User: How can an antibody grip a helical surface where hydrophobic side chains lie among charged and polar ones? The target is a WXG100 family type VII secretion target from Micrococcaceae, and the binder is an antibody Fv.

Target sequence: MFELSSLRFSVESYIHSVSAMVTDVEAAHAAVNRCQIPDWKGQAKRRYDAARDEASQTMYRTQQSLHDLLACASAALRAIEDQHVRQISGLDLTGVR

Starting binder: VH: QVQLQESGPGLVKPSETLSLTCTVSGFSISEYWWHWVRQAPGKGLEWLGVIYGGVNTKYNTPFTSRLTISVDTSKNQFSLKLSSVTAADTAVYYCARSTFLAFDHWGQGTLVTVSS VL: EIVLTQSPDFQSVTPKEKVTITCRASQSVAFLLHWYQQKPDQSPKLLIKHISTLQSGIPSRFSGSGSGTDFTLTINSLEAEDAATYYCQQSQSAYSTFGQGTKLEIK

Predicted complex (target, then binder):
């Protein structure tokens, strides 16, 4: 029995930690996309633009992974609630014997 | 039957500290998340902050320099202190519990008026 | 900060009619979107958590739906006792926020 309350508490805290990471990565991704140098031309600029695009793609992939973690944590929280309801219902049925 | 009850002075002078206590019955305060929410007259609900695990706090951004939320486990209470109050802090203050990240229990609310 | 915008701010409704209140989030709140009812001079009461889970003791005429950033509270066949202000709330962020509220009055 530890463990539904303790587990619920941990998952609740985890959701908020990952949500904070999503916020930070989204801000960094927007900042990278705003890094443009006007009036710069030539081969060095093309290499800079390619590097910025690669960083942006990496940040996008990181955002997707963090959203996947949130989805998993949300499903875990719902499963914990469903388990809790089943235990209460099972105790009620057992008491009826 | 969780019961939450706010208590504290209904009148506070400008520039002083607003101090409220929420007394919790029916559950151990260490097992849940405990919130303060306020509502200015005729206005909507404003979340102020949360305490969980006895010591971990998050405060709504406008209040980070003025707000303190704390727990007294021996009395099964948690408290709000809001320093340097002005008339804009006049509101009904609610304490609330959250489980599964929803506010499932609320105190009755207490009106605090900030006035000379 | 995740901003929740409710619509409408106010609605006057005939009993027995269907009422729809919307809540739009400035960014995704996954399933962590909840609805509260507040009658005059009373504390808020949780109606629906996690988008669509109706709380014990809440009449079945209340329902919730939506996903991502767009959410709806529906009251099928409004009753006089449903005159209240309704708030959506998100808890995806540790920094919780409420919508500005929707006041329903009965004609």
């Amino acid at each position: 029995m530890f463990e539904l309350s303790s587990l619920r508490f941990s998952v609740e805290s985890y959701i908020h930690s990952v949500s904070a990471m999503v916020t930070d990565v989204e801000a960094a991704h927007a900042a990278v996309n705003r890094c443009q140098i006007p009036d710069w031309k030539g081969q060095a600029k093309r290499r800079y633009d390619a590097a910025r695009d690669e960083a942006s793609q990496t940040m996008y992939r990181t955002q997707q992974s963090l959203h996947d973690l949130l989805a998993c944590a949300s499903a875990a929280l719902r499963a914990i609630e469903d388990q809790h309801v089943r235990q209460i219902s099972g105790l009620d049925l057992t008491g009826v014997r | 039957q969780v019961q939450l009850q706010e208590s504290g002075p209904g009148l506070v002078k400008p520039s002083e500290t607003l101090s409220l206590t929420c007394t919790v019955s029916g559950f151990s305060i260490s097992e849940y998340w405990w919130h303060w929410v306020r509502q200015a007259p005729g206005k909507g609900l404003e979340w102020l902050g949360v305490i969980y695990g006895g010591v971990n706090t998050k405060y709504n951004t406008p209040f980070t320099s003025r707000l303190t939320i704390s727990v007294d486990t021996s009395k099964n209470q948690f408290s709000l202190k809001l320093s340097s109050v002005t008339a804009a802090d006049t509101a009904v203050y609610y304490c609330a519990r959250s489980t599964f990240l929803a506010f499932d229990h609320w105190g009755q609310g207490t009106l605090v008026t900030v006035s000379s | 900060e995740i901003v929740l915008t409710q619509s409408p701010d106010f609605q006057s409704v005939t009993p027995k009619e269907k009422v729809t209140i919307t809540c739009r989030a400035s960014q995704s709140v996954a399933f962590l979107l909840h609805w509260y009812q507040q009658k005059p001079d009373q504390s808020p009461k949780l109606l629906i958590k996690h988008i669509s889970t109706l709380q014990s003791g809440i009449p079945s005429r209340f329902s919730g739906s939506g996903s991502g950033t767009d959410f709806t509270l529906t009251i099928n066949s409004l009753e006089a006792e449903d005159a209240a202000t309704y708030y959506c709330q998100q808890s995806q962020s540790a920094y919780s926020t409420f919508g500005q509220g929707t006041k329903l009055e009965i004609k």

Advisor: It needs to cover the hydrophobic patches while giving partners to the polar groups it buries. All structures and binding effects here come from computation, not measurement. Numbering is sequential along each chain; binder residues are marked heavy or light, and the rest are the target's.

User: The first mutant has serine in place of heavy Phe100 and proline in place of light Ala94. What happens to affinity?

Advisor: The phenylalanine lies against Arg8, Leu77, Ile80 and Glu81, and the alanine against His16. Predicted affinity decreases, so the start remains the working design. Serine keeps Leu77 and hydrogen-bonds to Glu81 but loses Arg8 and Ile80, while proline adds Ser19. The missing ring is a likely cause, though proline may contribute.

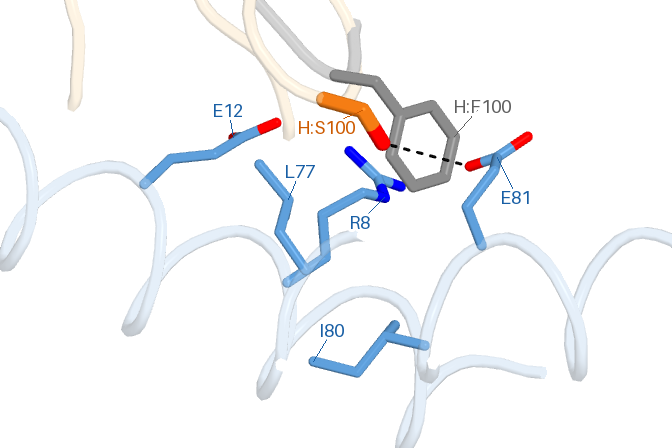
Serine in place of heavy Phe100 near Arg8, Leu77 and Glu81, with the old side chain gray, the new orange and target residues blue. Each close-up shows one of several predicted models, with close polar atoms joined by dashes; some don't hold up in repeat predictions, and the text doesn't count them.

User: How does glycine in place of heavy Thr99 compare with the working design?

Advisor: The threonine only grazes Glu12. The mutant probably outperforms the working design and replaces it. Glycine has equally little contact, so the contacts don't explain the gain; its backbone freedom may help heavy CDR3 settle.

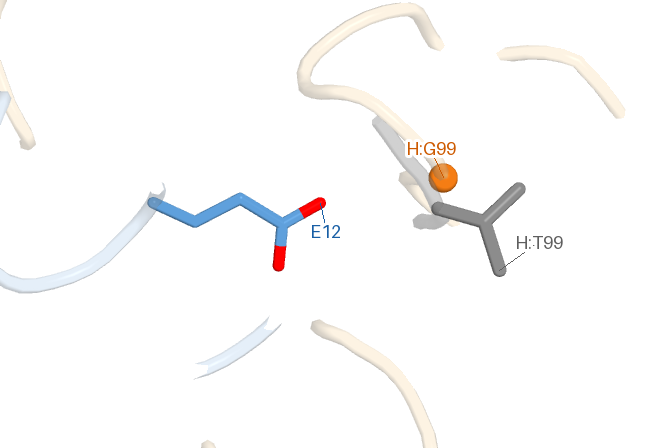
Glycine in place of heavy Thr99, near Glu12.

User: True or false: phenylalanine in place of heavy Leu101, with tyrosine in place of light Gln27, would improve binding.

Advisor: The leucine meets Glu12, Ile15, His16 and Leu77; the glutamine skims Val22, Thr23 and Glu26. False, predicted binding is far worse. Phenylalanine keeps the same partners and tyrosine rests on Thr23, Glu26 and Ala27, but heavy Phe100 loses Ile80 and light Gln92 loses Leu70. Extra bulk at either position may disturb the fit.

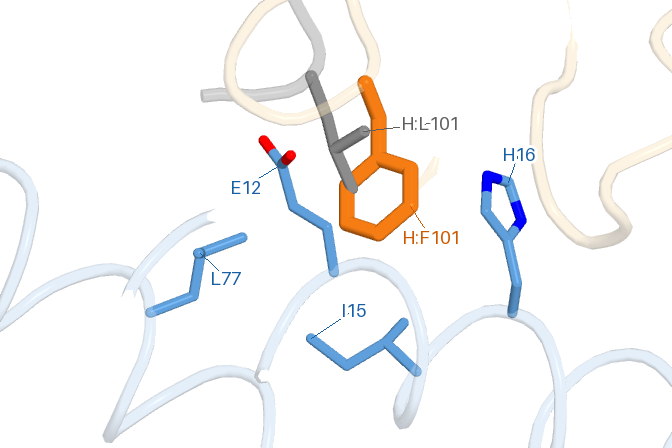
Phenylalanine in place of heavy Leu101, among Glu12, Ile15, His16 and Leu77.

User: Does aspartate in place of heavy Glu31, with phenylalanine in place of light Gln92, make association less stable?

Advisor: The glutamate's backbone hydrogen-bonds to Arg8; the glutamine touches Leu70 and makes a backbone hydrogen bond to His16. No, modelled association becomes more stable, and both substitutions are kept. Aspartate retains its bond and adds Ser5. Phenylalanine covers Ser19, Val22 and Leu70, its backbone now bonding to Ser19. A ring plausibly suits the nonpolar valine and leucine, but this pair cannot assign credit.

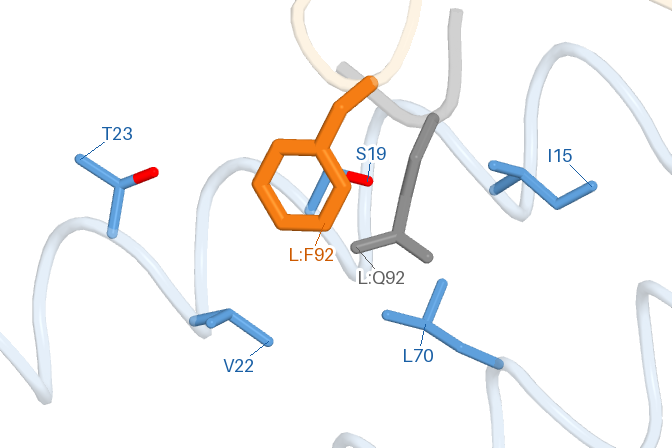
Phenylalanine in place of light Gln92, near Ser19, Val22 and Leu70.

User: Is histidine in place of heavy Gly99, with glutamine in place of light Phe92, a gain or a loss?

Advisor: The glycine hardly reaches Glu12, while the ring spans Ser19, Val22 and Leu70. The prediction is a loss. Histidine picks up Arg8, but glutamine holds only Leu70. Either reduced packing or a more constrained heavy loop could be responsible.

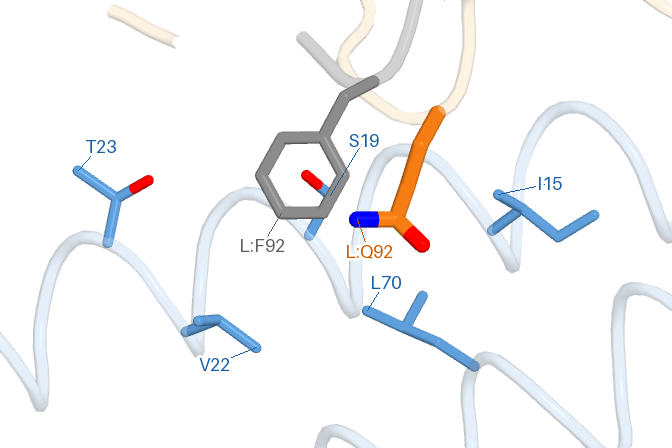
Glutamine in place of light Phe92, near Ser19, Val22 and Leu70.

User: What does glutamine in place of light Phe92 do to affinity alone?

Advisor: The same ring leaves Ser19, Val22 and Leu70, with heavy Gly99 intact. Computed affinity decreases, so phenylalanine stays. Glutamine again reaches only Leu70. This isolates the ring's value, which probably comes from covering more hydrophobic surface.

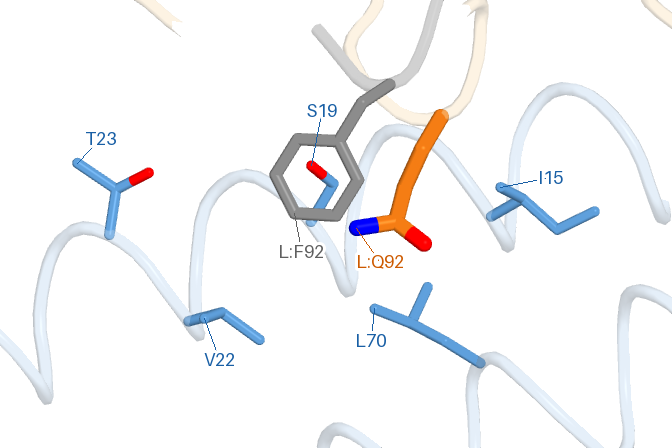
Glutamine in place of light Phe92, with Ile15, Val22 and Leu70.

User: How does arginine in place of heavy Phe100 compare?

Advisor: The ring sits among Arg8, Leu77, Ile80 and Glu81, and its backbone hydrogen-bonds to Glu12. This mutant probably underperforms the working design by a wide margin. No reliable bound arrangement emerges, so its contacts are unknown. A positive charge may be unwelcome beside Arg8 and the hydrophobic residues, despite nearby Glu81.

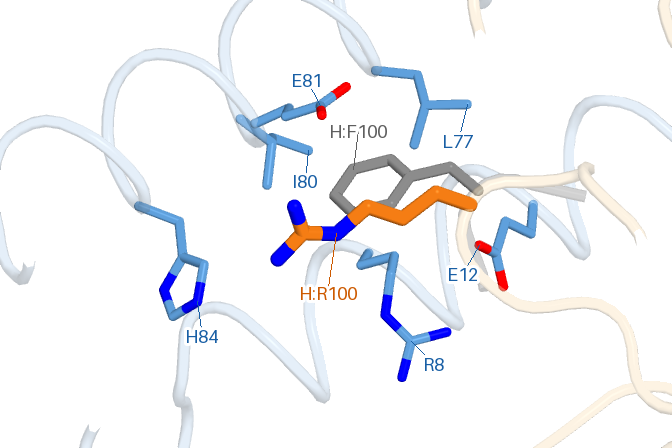
Arginine in place of heavy Phe100, with Arg8, Leu77, Ile80 and Glu81.

User: True or false: phenylalanine in place of heavy Trp33 would outperform the working design.

Advisor: The tryptophan presses against Phe9, Glu12, Ser13 and His16 and hydrogen-bonds to Glu12. False, it is expected to do far worse. Phenylalanine touches the same residues, but the hydrogen bond disappears and the binder shifts. The larger indole and its NH donor probably hold the binder in register.

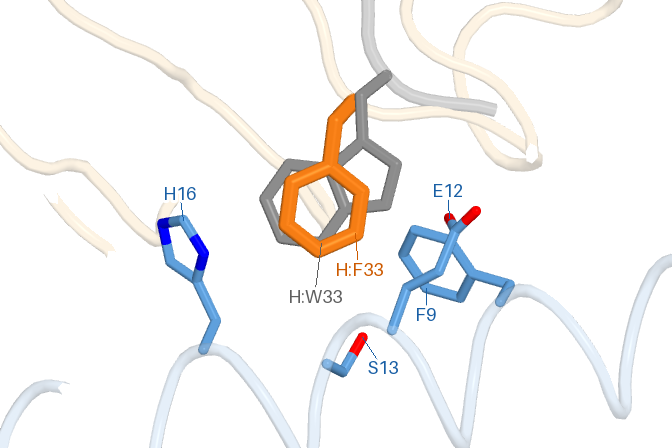
Phenylalanine in place of heavy Trp33, beside Phe9, Glu12, Ser13 and His16.

User: Does glutamate in place of heavy Tyr32 destabilize the complex?

Advisor: The tyrosine leans on Arg8. No, predicted stability is about the same, and tyrosine stays. Glutamate forms a salt bridge with Arg8, but heavy Asp31 loses its contacts with Arg8 and Ser5, and heavy Arg97 now lies near the like-charged Arg8. These costs may cancel the bridge's benefit.

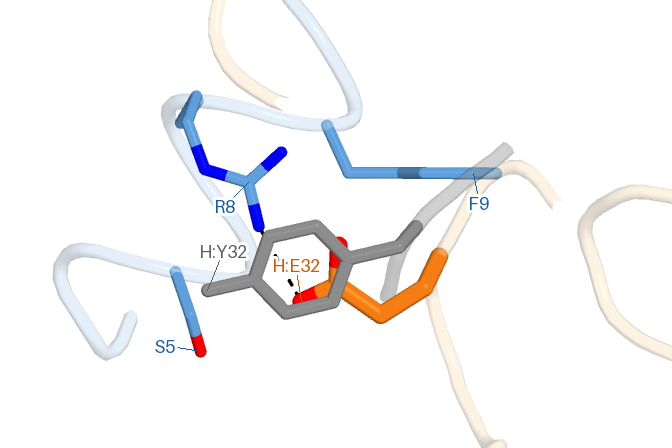
Glutamate in place of heavy Tyr32, near Ser5, Arg8 and Phe9.

User: Is glutamate in place of light Ser91, with glycine in place of light Ser93, a gain or a loss?

Advisor: Both serines just brush His16. It is a predicted gain, and both substitutions join the working design. Glutamate lies against His16 and bonds to it through the backbone, while glycine takes over the backbone bond to Ser19 from light Phe92. Light CDR3 may fit the helix more closely, though neither substitution can be credited alone.

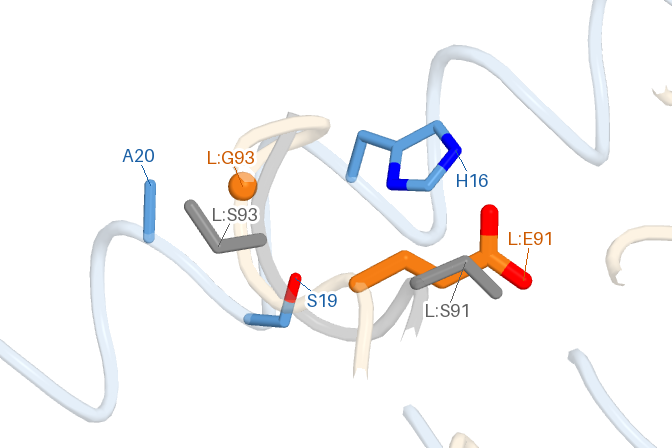
Glutamate in place of light Ser91 and glycine in place of light Ser93, near His16, Ser19 and Ala20.

User: How does affinity respond to tryptophan in place of both heavy Asp31 and light Phe31?

Advisor: The aspartate's backbone bonds to Arg8, and the phenylalanine touches Ile15 and Ser74. Predicted affinity shows no discernible change, so neither is kept. The old contacts persist; the heavy tryptophan adds Ser5, Ser6 and Phe9, and the light one meets Leu70 and hydrogen-bonds to its backbone. Why these additions bring no benefit is unclear.

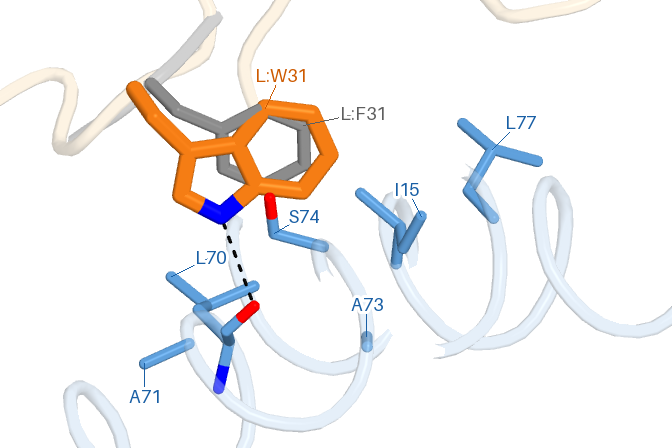
Tryptophan in place of light Phe31, near Ile15, Leu70 and Ser74.

User: How does serine in place of heavy Phe100, by itself, compare with the working design?

Advisor: The ring now contacts His84 as well as Arg8, Leu77, Ile80 and Glu81. The mutant probably underperforms. Serine preserves only the backbone bond to Glu12, suggesting that the ring's packing matters in its own right.

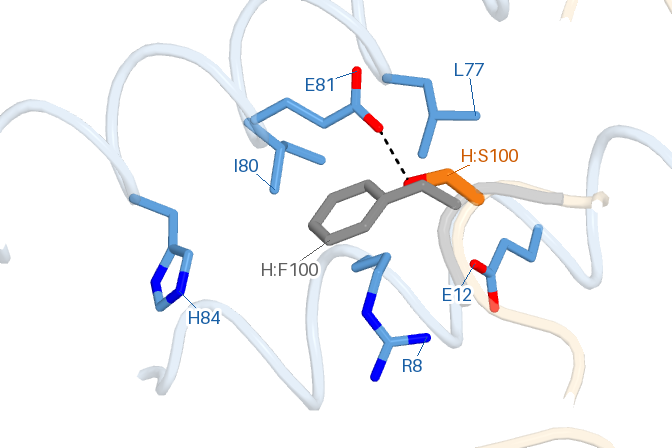
Serine in place of heavy Phe100, with Arg8, Glu12, Leu77, Ile80 and His84.

User: True or false: lysine in place of light Leu32 would improve binding.

Advisor: The leucine rests on Ile15. False, computed binding is far worse. The mutant cannot be placed on the target with confidence. One plausible reason is the cost of stripping water from a charged amine beside hydrophobic Ile15.

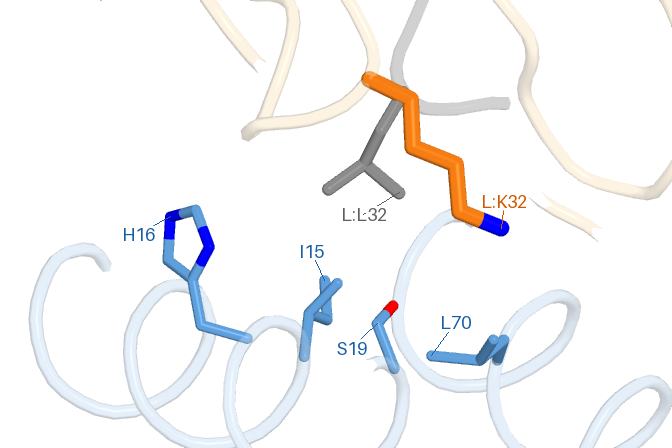
Lysine in place of light Leu32, with Ile15, His16, Ser19 and Leu70.

User: Does leucine in place of light Ala94 make association less stable?

Advisor: The alanine touches His16 and bonds to it through the backbone. No, modelled stability is about the same, and alanine stays. Leucine keeps both interactions, while light Glu91 loses its backbone bond to His16. The longer side chain finds no new partner, which may explain the tie.

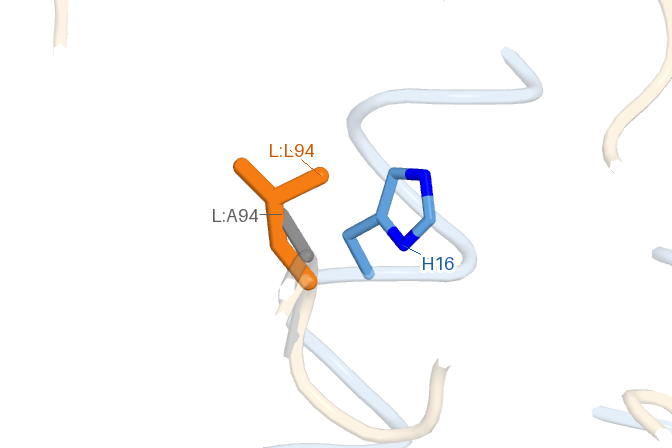
Leucine in place of light Ala94, beside His16.

User: Is leucine in place of light Thr53 a gain or a loss?

Advisor: The threonine makes only glancing contact with Arg78. Seemingly neither: the prediction is a wash, and threonine stays. Leucine does settle against Arg78, but covering a flexible, charged side chain at the rim probably earns little.

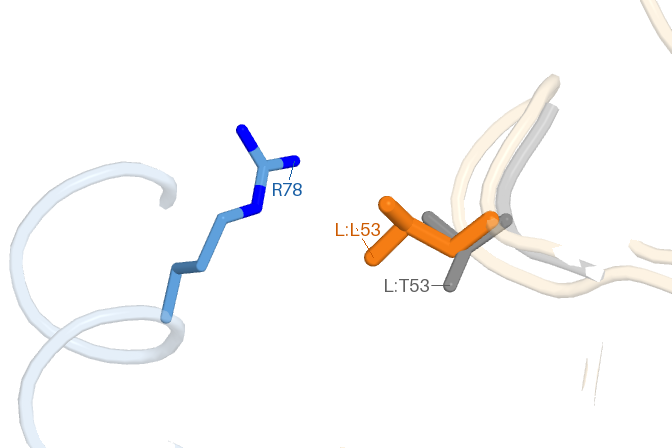
Leucine in place of light Thr53, beside Arg78.

User: What happens to affinity with histidine in place of light Lys49 and threonine in place of light Glu91?

Advisor: The lysine, a framework residue, forms a salt bridge with Glu81, and the glutamate engages His16. Predicted affinity falls sharply, and there is no trustworthy structure from which to read new contacts. Histidine, shorter and mostly neutral, would probably give up the bridge, while branched threonine might disturb light CDR3. Their effects cannot be separated.

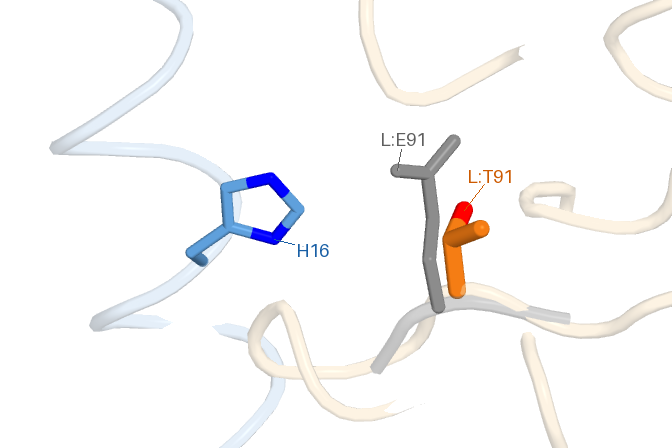
Threonine in place of light Glu91 near His16, with the mutant laid onto the working design's pose.

User: Which design is best overall?

Advisor: It has aspartate in place of heavy Glu31, glycine in place of heavy Thr99, glutamate in place of light Ser91, phenylalanine in place of light Gln92 and glycine in place of light Ser93. It is predicted to bind far better than the start, with a confidently modelled interface.

Final binder: VH: QVQLQESGPGLVKPSETLSLTCTVSGFSISDYWWHWVRQAPGKGLEWLGVIYGGVNTKYNTPFTSRLTISVDTSKNQFSLKLSSVTAADTAVYYCARSGFLAFDHWGQGTLVTVSS VL: EIVLTQSPDFQSVTPKEKVTITCRASQSVAFLLHWYQQKPDQSPKLLIKHISTLQSGIPSRFSGSGSGTDFTLTINSLEAEDAATYYCQQEFGAYSTFGQGTKLEIK

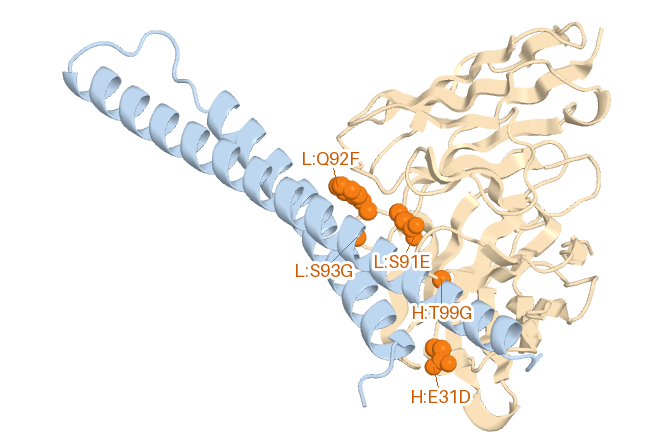
The whole final complex, with the target pale blue, the binder pale orange and side chains that differ from the start as orange spheres.

User: What does this target want from a binder?

Advisor: The predictions favor aromatic anchors: heavy Trp33 donating a hydrogen bond to Glu12, heavy Phe100 over Leu77 and Ile80, and light Phe92 against Ser19 and Val22. They also favor nonpolar light Leu32 beside Ile15 and glycine at heavy 99. On evidence from paired substitutions only, they prefer light Glu91 and Gly93 making backbone bonds to His16 and Ser19, leucine at heavy 101, and light Lys49 opposite Glu81.

They argue against positive charge at heavy 100 or light 32, and against trading the anchors for smaller side chains. Added bulk at position 31 of both chains, light 53 or light 94 brings no predicted benefit, nor does a salt bridge from heavy 32, so a new contact alone is poor grounds for keeping a substitution.